User: The target is an AMP-binding protein from a Syntrophomonadaceae bacterium: MQSENLAAMIHSQVRKYADRKQNALHYKEGDEWKGISWKEFGERIDNAAKGLLELGAKEGEMIAIYSENRPEWVICDYAIMSIKCATVAIYATNTAEQAEYIVDDSRSKIIFVDGQYQYDNVMKFYKGNTKIGRVIVFDKSVKIDENDEHIMYIDDLYELGRKSKKDA

The starting design is a 76-residue minibinder: GLSSYERFLEKHGLLKDFQKISPILKSIIEHIIRHPLLMIDEKGPKVEKLLKEVVAEIINKGKYNFEEIFDKFNNL

Predicted structure:
Amino acid sequence: MQSENLAAMIHSQVRKYADRKQNALHYKEGDEWKGISWKEFGERIDNAAKGLLELGAKEGEMIAIYSENRPEWVICDYAIMSIKCATVAIYATNTAEQAEYIVDDSRSKIIFVDGQYQYDNVMKFYKGNTKIGRVIVFDKSVKIDENDEHIMYIDDLYELGRKSKKDA
Amino acid sequence: GLSSYERFLEKHGLLKDFQKISPILKSIIEHIIRHPLLMIDEKGPKVEKLLKEVVAEIINKGKYNFEEIFDKFNNL
């Protein structure tokens, strides 16, 4: 089964369950569990996919995700597959040197990062020898270089996709 | 170190068998596991049990149907 088949399946599941009250995902905020509906899940996948196209992602490229398992990991993974790209998983606990090696080896131009640890590690090699030209941050509490237009939060990617006329 | 999904496999005695299957099946399981692991609320124990059964079947039989699997999770 190819990654294209998983992408097609998840879009089918979104259509099937979008009008129901059940959630596609759950996550913890503080001590409270919260959900993401199938409808919103599908919208976020579509917007992330279109956002990646706006950032110049091309079919067959690898896109890195340096994060723990969280809703945004799953959303972005499905988005990457939807545009016929492949995810390169970097373990959240990997050091900057390990992350740099994986990014360089995969020739990834776009990396998603989880929190401050992953962000700071990527900043150590971001403008060095790797091909990374875009950094997208999941955790809104991360302090990013707001003067660098190539660094954004995940919500900025969703907005870029929402405004896009591209087809994912 | 072990990823979160590898820790799940180890907890349920599936990690060693997982390491021996084809790269294609590994990739399929990696994608399947991450999503259901985020379906935890009052259904948590039921999701964990079903996920263990689904993954074991893929590892042991090499067969899967994504739509059937996710329909099961959505109807717990």
């Amino acid at each position: 089964m190819q990654s294209e088949n998983l992408a097609a399946m998840i879009h089918s599941q979104v259509r099937k369950y979008a009008d129901r009250k059940q959630n596609a995902l759950h996550y913890k905020e503080g001590d409270e569990w919260k959900g993401i509906s199938w409808k919103e899940f599908g919208e976020r996948i579509d917007n992330a996919a279109k956002g990646l196209l706006e950032l110049g992602a091309k079919e067959g490229e690898m896109i890195a995700i340096y994060s723990e398992n969280r809703p945004e990991w799953v959303i972005c993974d499905y988005a990457i597959m939807s545009i016929k790209c492949a995810t390169v998983a970097i373990y959240a606990t990997n050091t900057a040197e390990q992350a740099e090696y994986i990014v360089d080896d995969s020739r990834s131009k776009i990396i998603f990062v989880d929190g401050q640890y992953q962000y700071d590690n990527v900043m150590k090699f971001y403008k060095g020898n790797t091909k990374i030209g875009r950094v997208i941050v999941f955790d809104k509490s991360v302090k990013i270089d707001e003067n660098d237009e190539h660094i954004m939060y995940i919500d900025d990617l969703y907005e870029l996709g929402r405004k896009s006329k591209k087809d994912a | 170190g072990l990823s979160s999904y590898e820790r799940f496999l180890e907890k349920h005695g599936l990690l060693k068998d997982f390491q021996k299957i084809s790269p294609i099946l590994k990739s399929i399981i990696e994608h399947i596991i991450r999503h259901p692991l985020l379906m935890i609320d009052e259904k948590g124990p039921k999701v964990e049990k079903l996920l263990k059964e689904v993954v074991a079947e893929i590892i042991n039989k090499g067969k899967y149907n994504f739509e059937e699997i996710f329909d099961k999770f959505n109807n717990l």

How does it sit?

Model: Binder helix 3 lays H31, R34, H35 and L38 along a surface that includes target L25, N69, V74, D77 and Y78. Binder helix 5 meets the target helix bearing M9, Q13, K16 and Y17, while binder loop residue D41 hydrogen-bonds to target H26. All structures and binding effects here are computed, not measured.

User: What happens with M39S and D41S?

Model: Predicted affinity falls sharply. M39 in helix 3 only grazes target A24 and H26, while D41 bonds to and packs against H26. The mutant has no reliable pose, so its contacts cannot show which mutation matters. The starting design remains the incumbent.

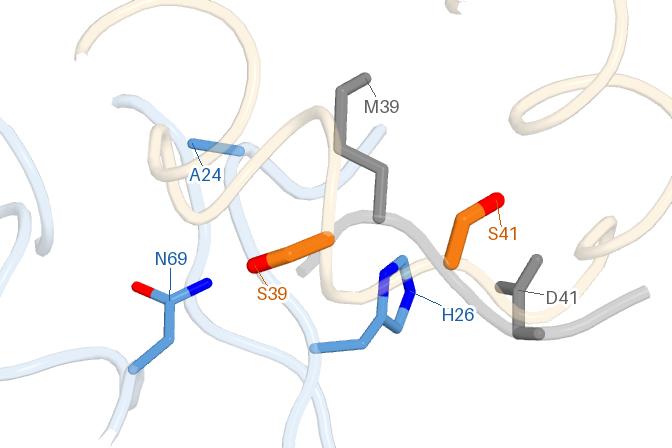
M39S and D41S overlaid on the earlier pose near target A24, H26 and N69, with old side chains gray, new ones orange and target residues blue. Dashes in these pictures mark polar contacts in a single prediction; the text follows the consensus of the predictions, so the two can differ.

User: And H31R with F66L?

Model: A predicted gain makes this the incumbent. R31 turns a hydrogen bond with target D77 into a salt bridge, plausibly suiting that acidic partner better. L66 in helix 5 keeps phenylalanine's packing against target L6 and M9. Neither mutation can be credited alone.

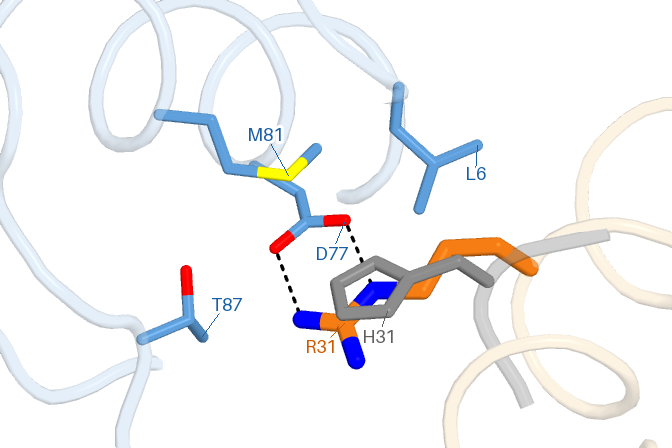
H31R with target L6, D77, M81 and T87.

User: What about S4P and R7Y in helix 1?

Model: Predicted affinity is essentially unchanged, and the incumbent stays. P4 gives up a faint touch on target N69, and Y7 loses arginine's salt bridge to target E68, suggesting that this charge pair is dispensable.

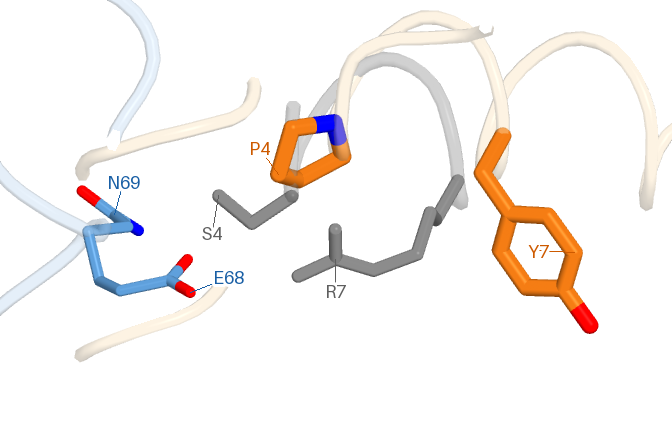
S4P and R7Y with target E68 and N69.

User: How do I24E, I29V and D41S fare?

Model: Predicted affinity rises, and all three are carried forward. In helix 3, E24 reaches target M1 and Q2 where isoleucine had no steady contact, while position 29 stays off the interface. S41 packs against target H26 and W33, as the incumbent's aspartate does. The new contact may help, but its share is unknown.

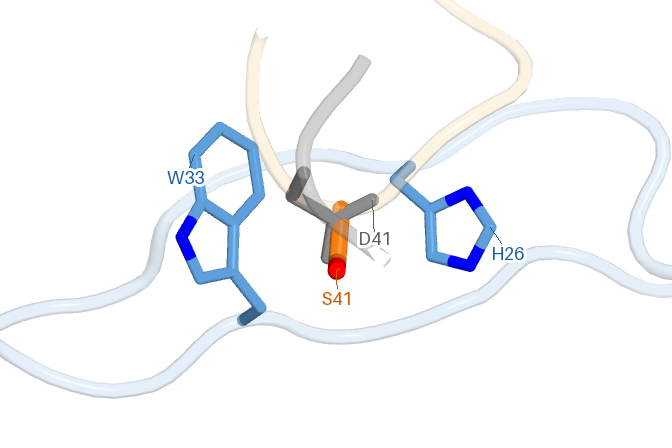
D41S with target H26 and W33.

User: What does D71I do?

Model: It brings a large predicted loss and is dropped. D71 in helix 5 hydrogen-bonds to target Q13 and Y17 and forms a salt bridge with K16. Isoleucine can do neither and only brushes Q13 and K16, while binder N74 and N75 also lose hydrogen bonds. This polar patch appears to need the carboxylate.

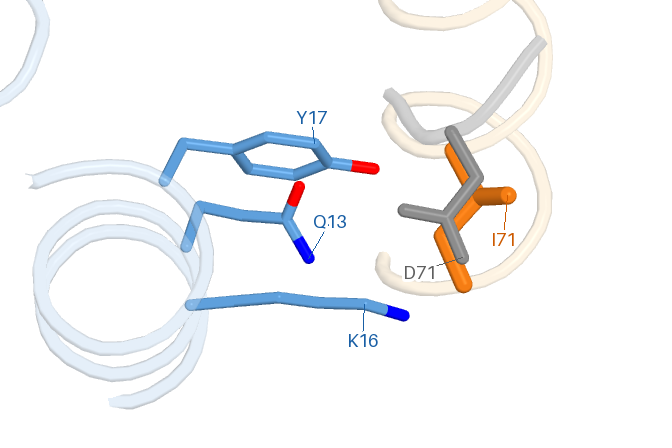
D71I with target Q13, K16 and Y17.

User: And S41V with E42R in the loop?

Model: Predicted affinity falls, so the incumbent holds. V41 packs against target H26 and W33 just as serine does, and neither residue at 42 makes steady contact. Binder I28 loses its packing on target L6, but the local contacts leave the result unexplained.

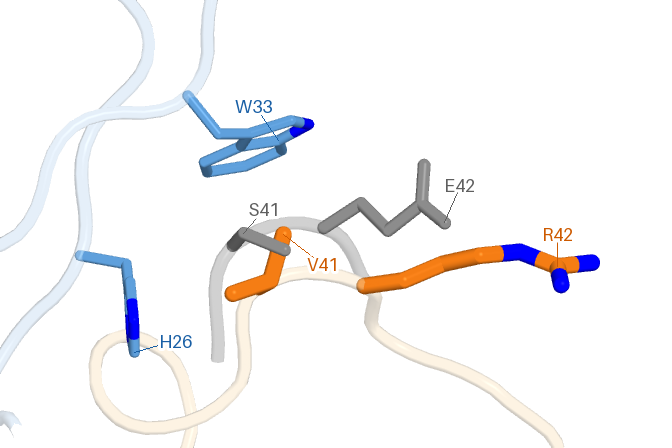
S41V and E42R with target H26 and W33.

User: What about S4A alone?

Model: This is a predicted loss and is not kept. Serine and alanine both skim target E68 and N69. Binder I28 again leaves target L6, but nothing at position 4 itself accounts for the decline.

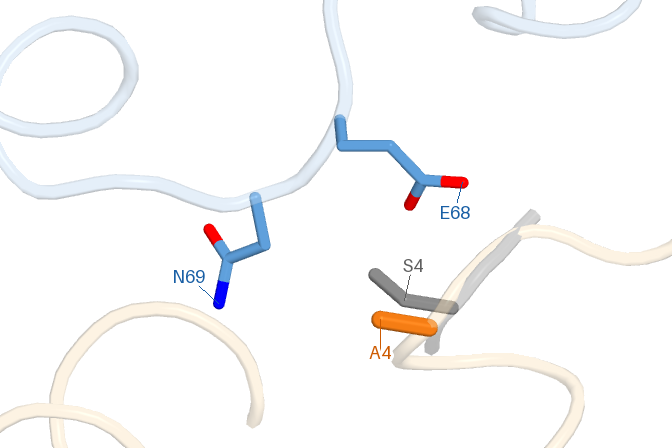
S4A with target E68 and N69.

User: How about M39S with Y64F?

Model: Predicted affinity falls steeply, leaving the incumbent in place. S39 still hydrogen-bonds to target H26, as M39 does through its backbone, but binder L38 loses its backbone bond to H26, and binder H35 its bond to target Y78. In a loop, F64 barely reaches target M1, where tyrosine packs. Both designs containing M39S fare badly, which casts suspicion on it without isolating it.

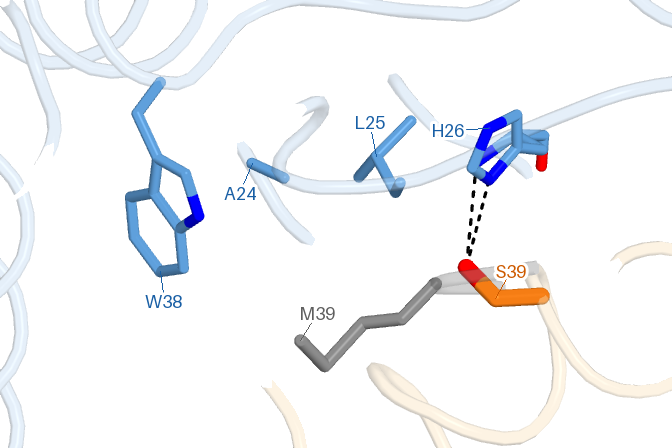
M39S with target A24, L25, H26 and W38.

User: What follows from H35V?

Model: A large predicted loss rules it out. H35 packs among target L25, W38, F41, V74 and Y78, hydrogen-bonding to Y78 and the A24 backbone. Valine only grazes A24, L25 and V74. It is probably too short for the pocket, and its side chain cannot hydrogen-bond.

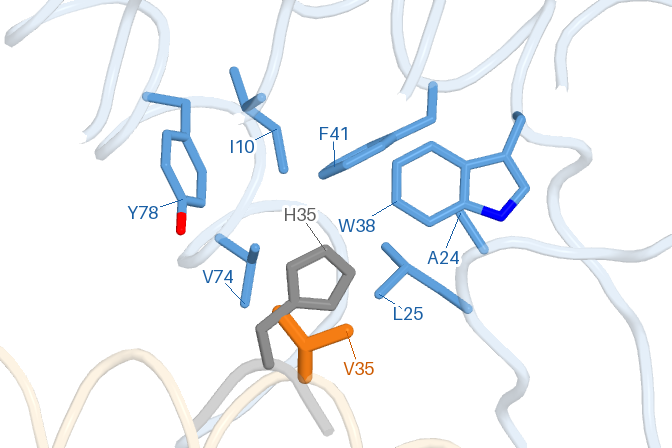
H35V with target A24, L25, W38, F41, V74 and Y78.

User: And the neighboring P36F?

Model: Predicted affinity rises, giving a new incumbent. Neither residue steadily touches the target, though binder F70 gains packing on target W38 and binder I28 loses it on target L6. Proline lacks the backbone NH that helices use for hydrogen bonding, so replacing it may help helix 3 settle.

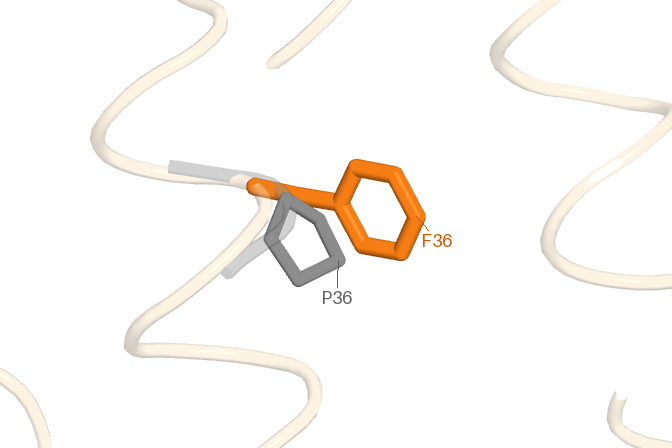
P36F, with no target residue close enough to be drawn.

User: What do S4G and L38Y give?

Model: They give a predicted loss and are discarded. G4 stays marginal, and binder S3 loses contact with target Y91. Y38 keeps much of leucine's packing and adds hydrogen bonds to the backbone of target N69 and R70, but leaves V74. Leucine may fit this hydrophobic spot better, although S4G could also be responsible.

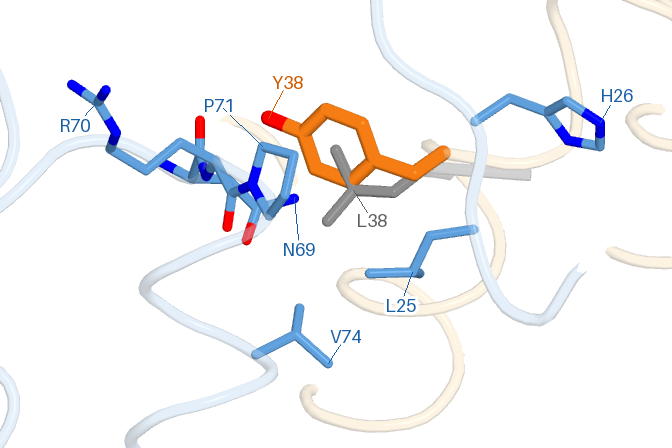
L38Y with target L25, H26, N69, R70, P71 and V74.

User: How does R34M with H35F compare?

Model: Predicted affinity falls, and the incumbent stands. M34 preserves arginine's backbone bond to target N69 and its packing on N69 and W73. F35 occupies the pocket but forfeits the hydrogen bonds to target A24 and Y78. Taken with H35V, this suggests that a ring helps and histidine's polar atoms add more.

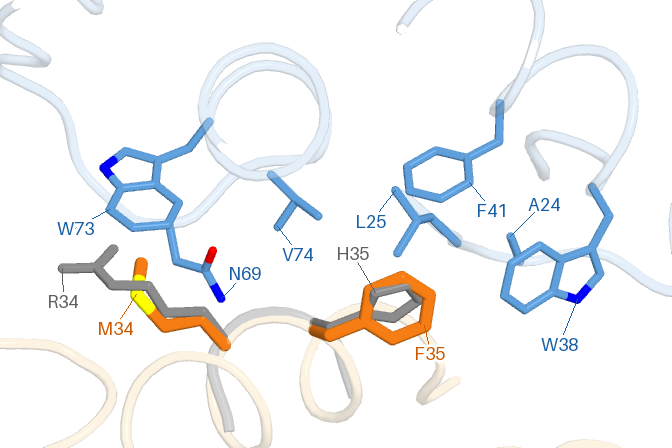
H35F and R34M with target A24, L25, F41, N69, W73 and V74.

User: What about R31G with R34T?

Model: The predicted loss is large, so neither is kept. G31 gives up the salt bridge to target D77 and the packing on L6 and M81. T34 keeps the backbone bond to target N69 and packs on W73, but no longer on N69. Lost contacts and glycine's tendency to weaken helices may both contribute.

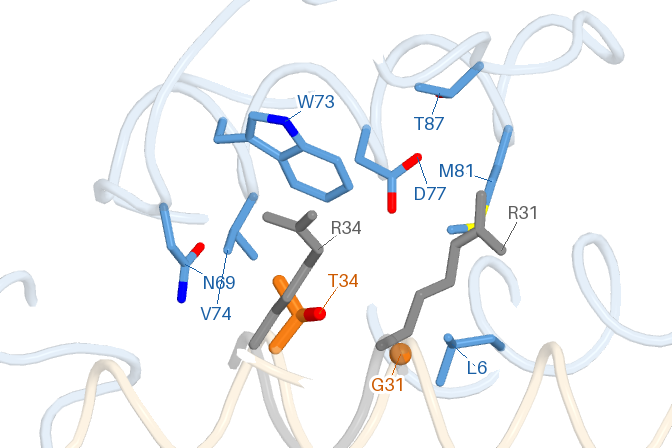
R31G and R34T with target L6, N69, W73, D77 and M81.

User: And R34K, N65S and F70A together?

Model: Predicted affinity falls, and the incumbent is retained. K34 reproduces arginine's contacts, and loop position 65 has no steady partner either way. F70 in helix 5 packs against target M9, I10, Q13 and W38, whereas alanine reaches only Q13. Losing that hydrophobic cover is a likely but unproven cause.

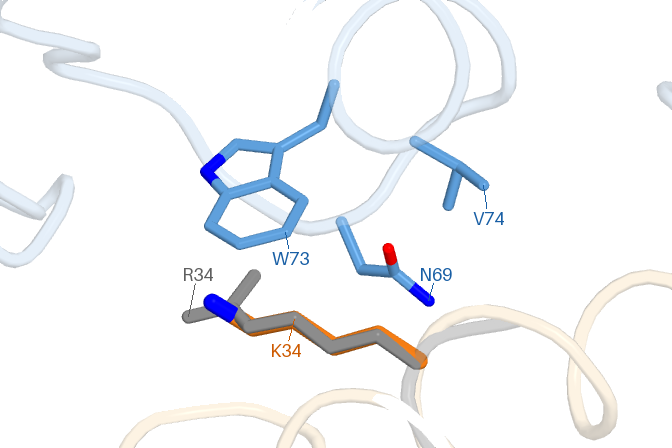
R34K with target N69, W73 and V74.

User: What does S41G do?

Model: Predicted affinity holds about level, and serine stays. Glycine loses the packing on target H26 and only brushes W33, so those contacts seem to contribute little.

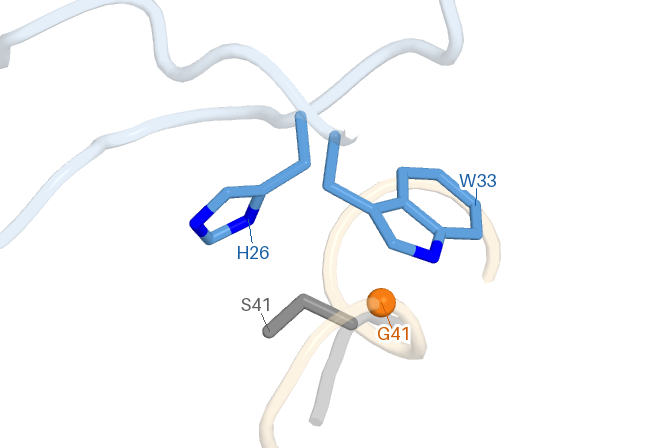
S41G with target H26 and W33.

User: Which design is best overall?

Model: The incumbent carrying I24E, I29V, H31R, P36F, D41S and F66L shows a large predicted gain over the start, with a confidently modelled interface.

Its sequence is: GLSSYERFLEKHGLLKDFQKISPELKSIVERIIRHFLLMISEKGPKVEKLLKEVVAEIINKGKYNLEEIFDKFNNL

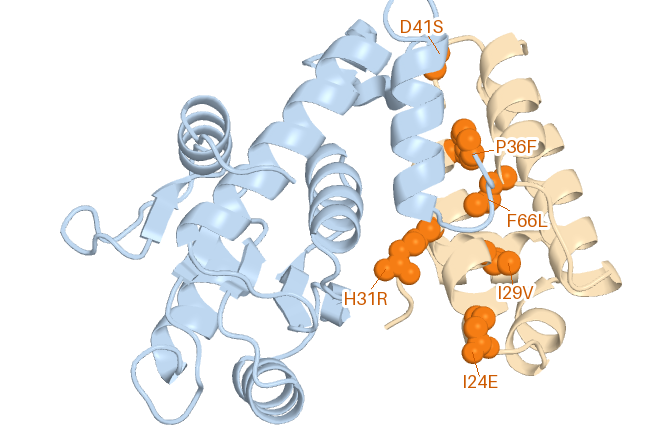
The final complex, with the target pale blue, the binder pale orange and side chains that differ from the start as orange spheres.

User: What does this target want from a binder?

Model: The predictions most clearly favor binder H35, a hydrogen-bonding ring in the pocket by target A24 and Y78, and binder D71, a carboxylate facing target Q13, K16 and Y17. Mixed designs also point to arginine at binder position 31 for target D77, a long side chain at 34 against target W73, leucine at 38 against target V74, and phenylalanine at 70 over target M9 and W38. They favor keeping M39 and S4, and phenylalanine over proline at 36, while serine or glycine serves at 41. They disfavor replacing the polar anchors at 35 and 71 with hydrophobic residues, or stripping the large side chains from 31 and 70.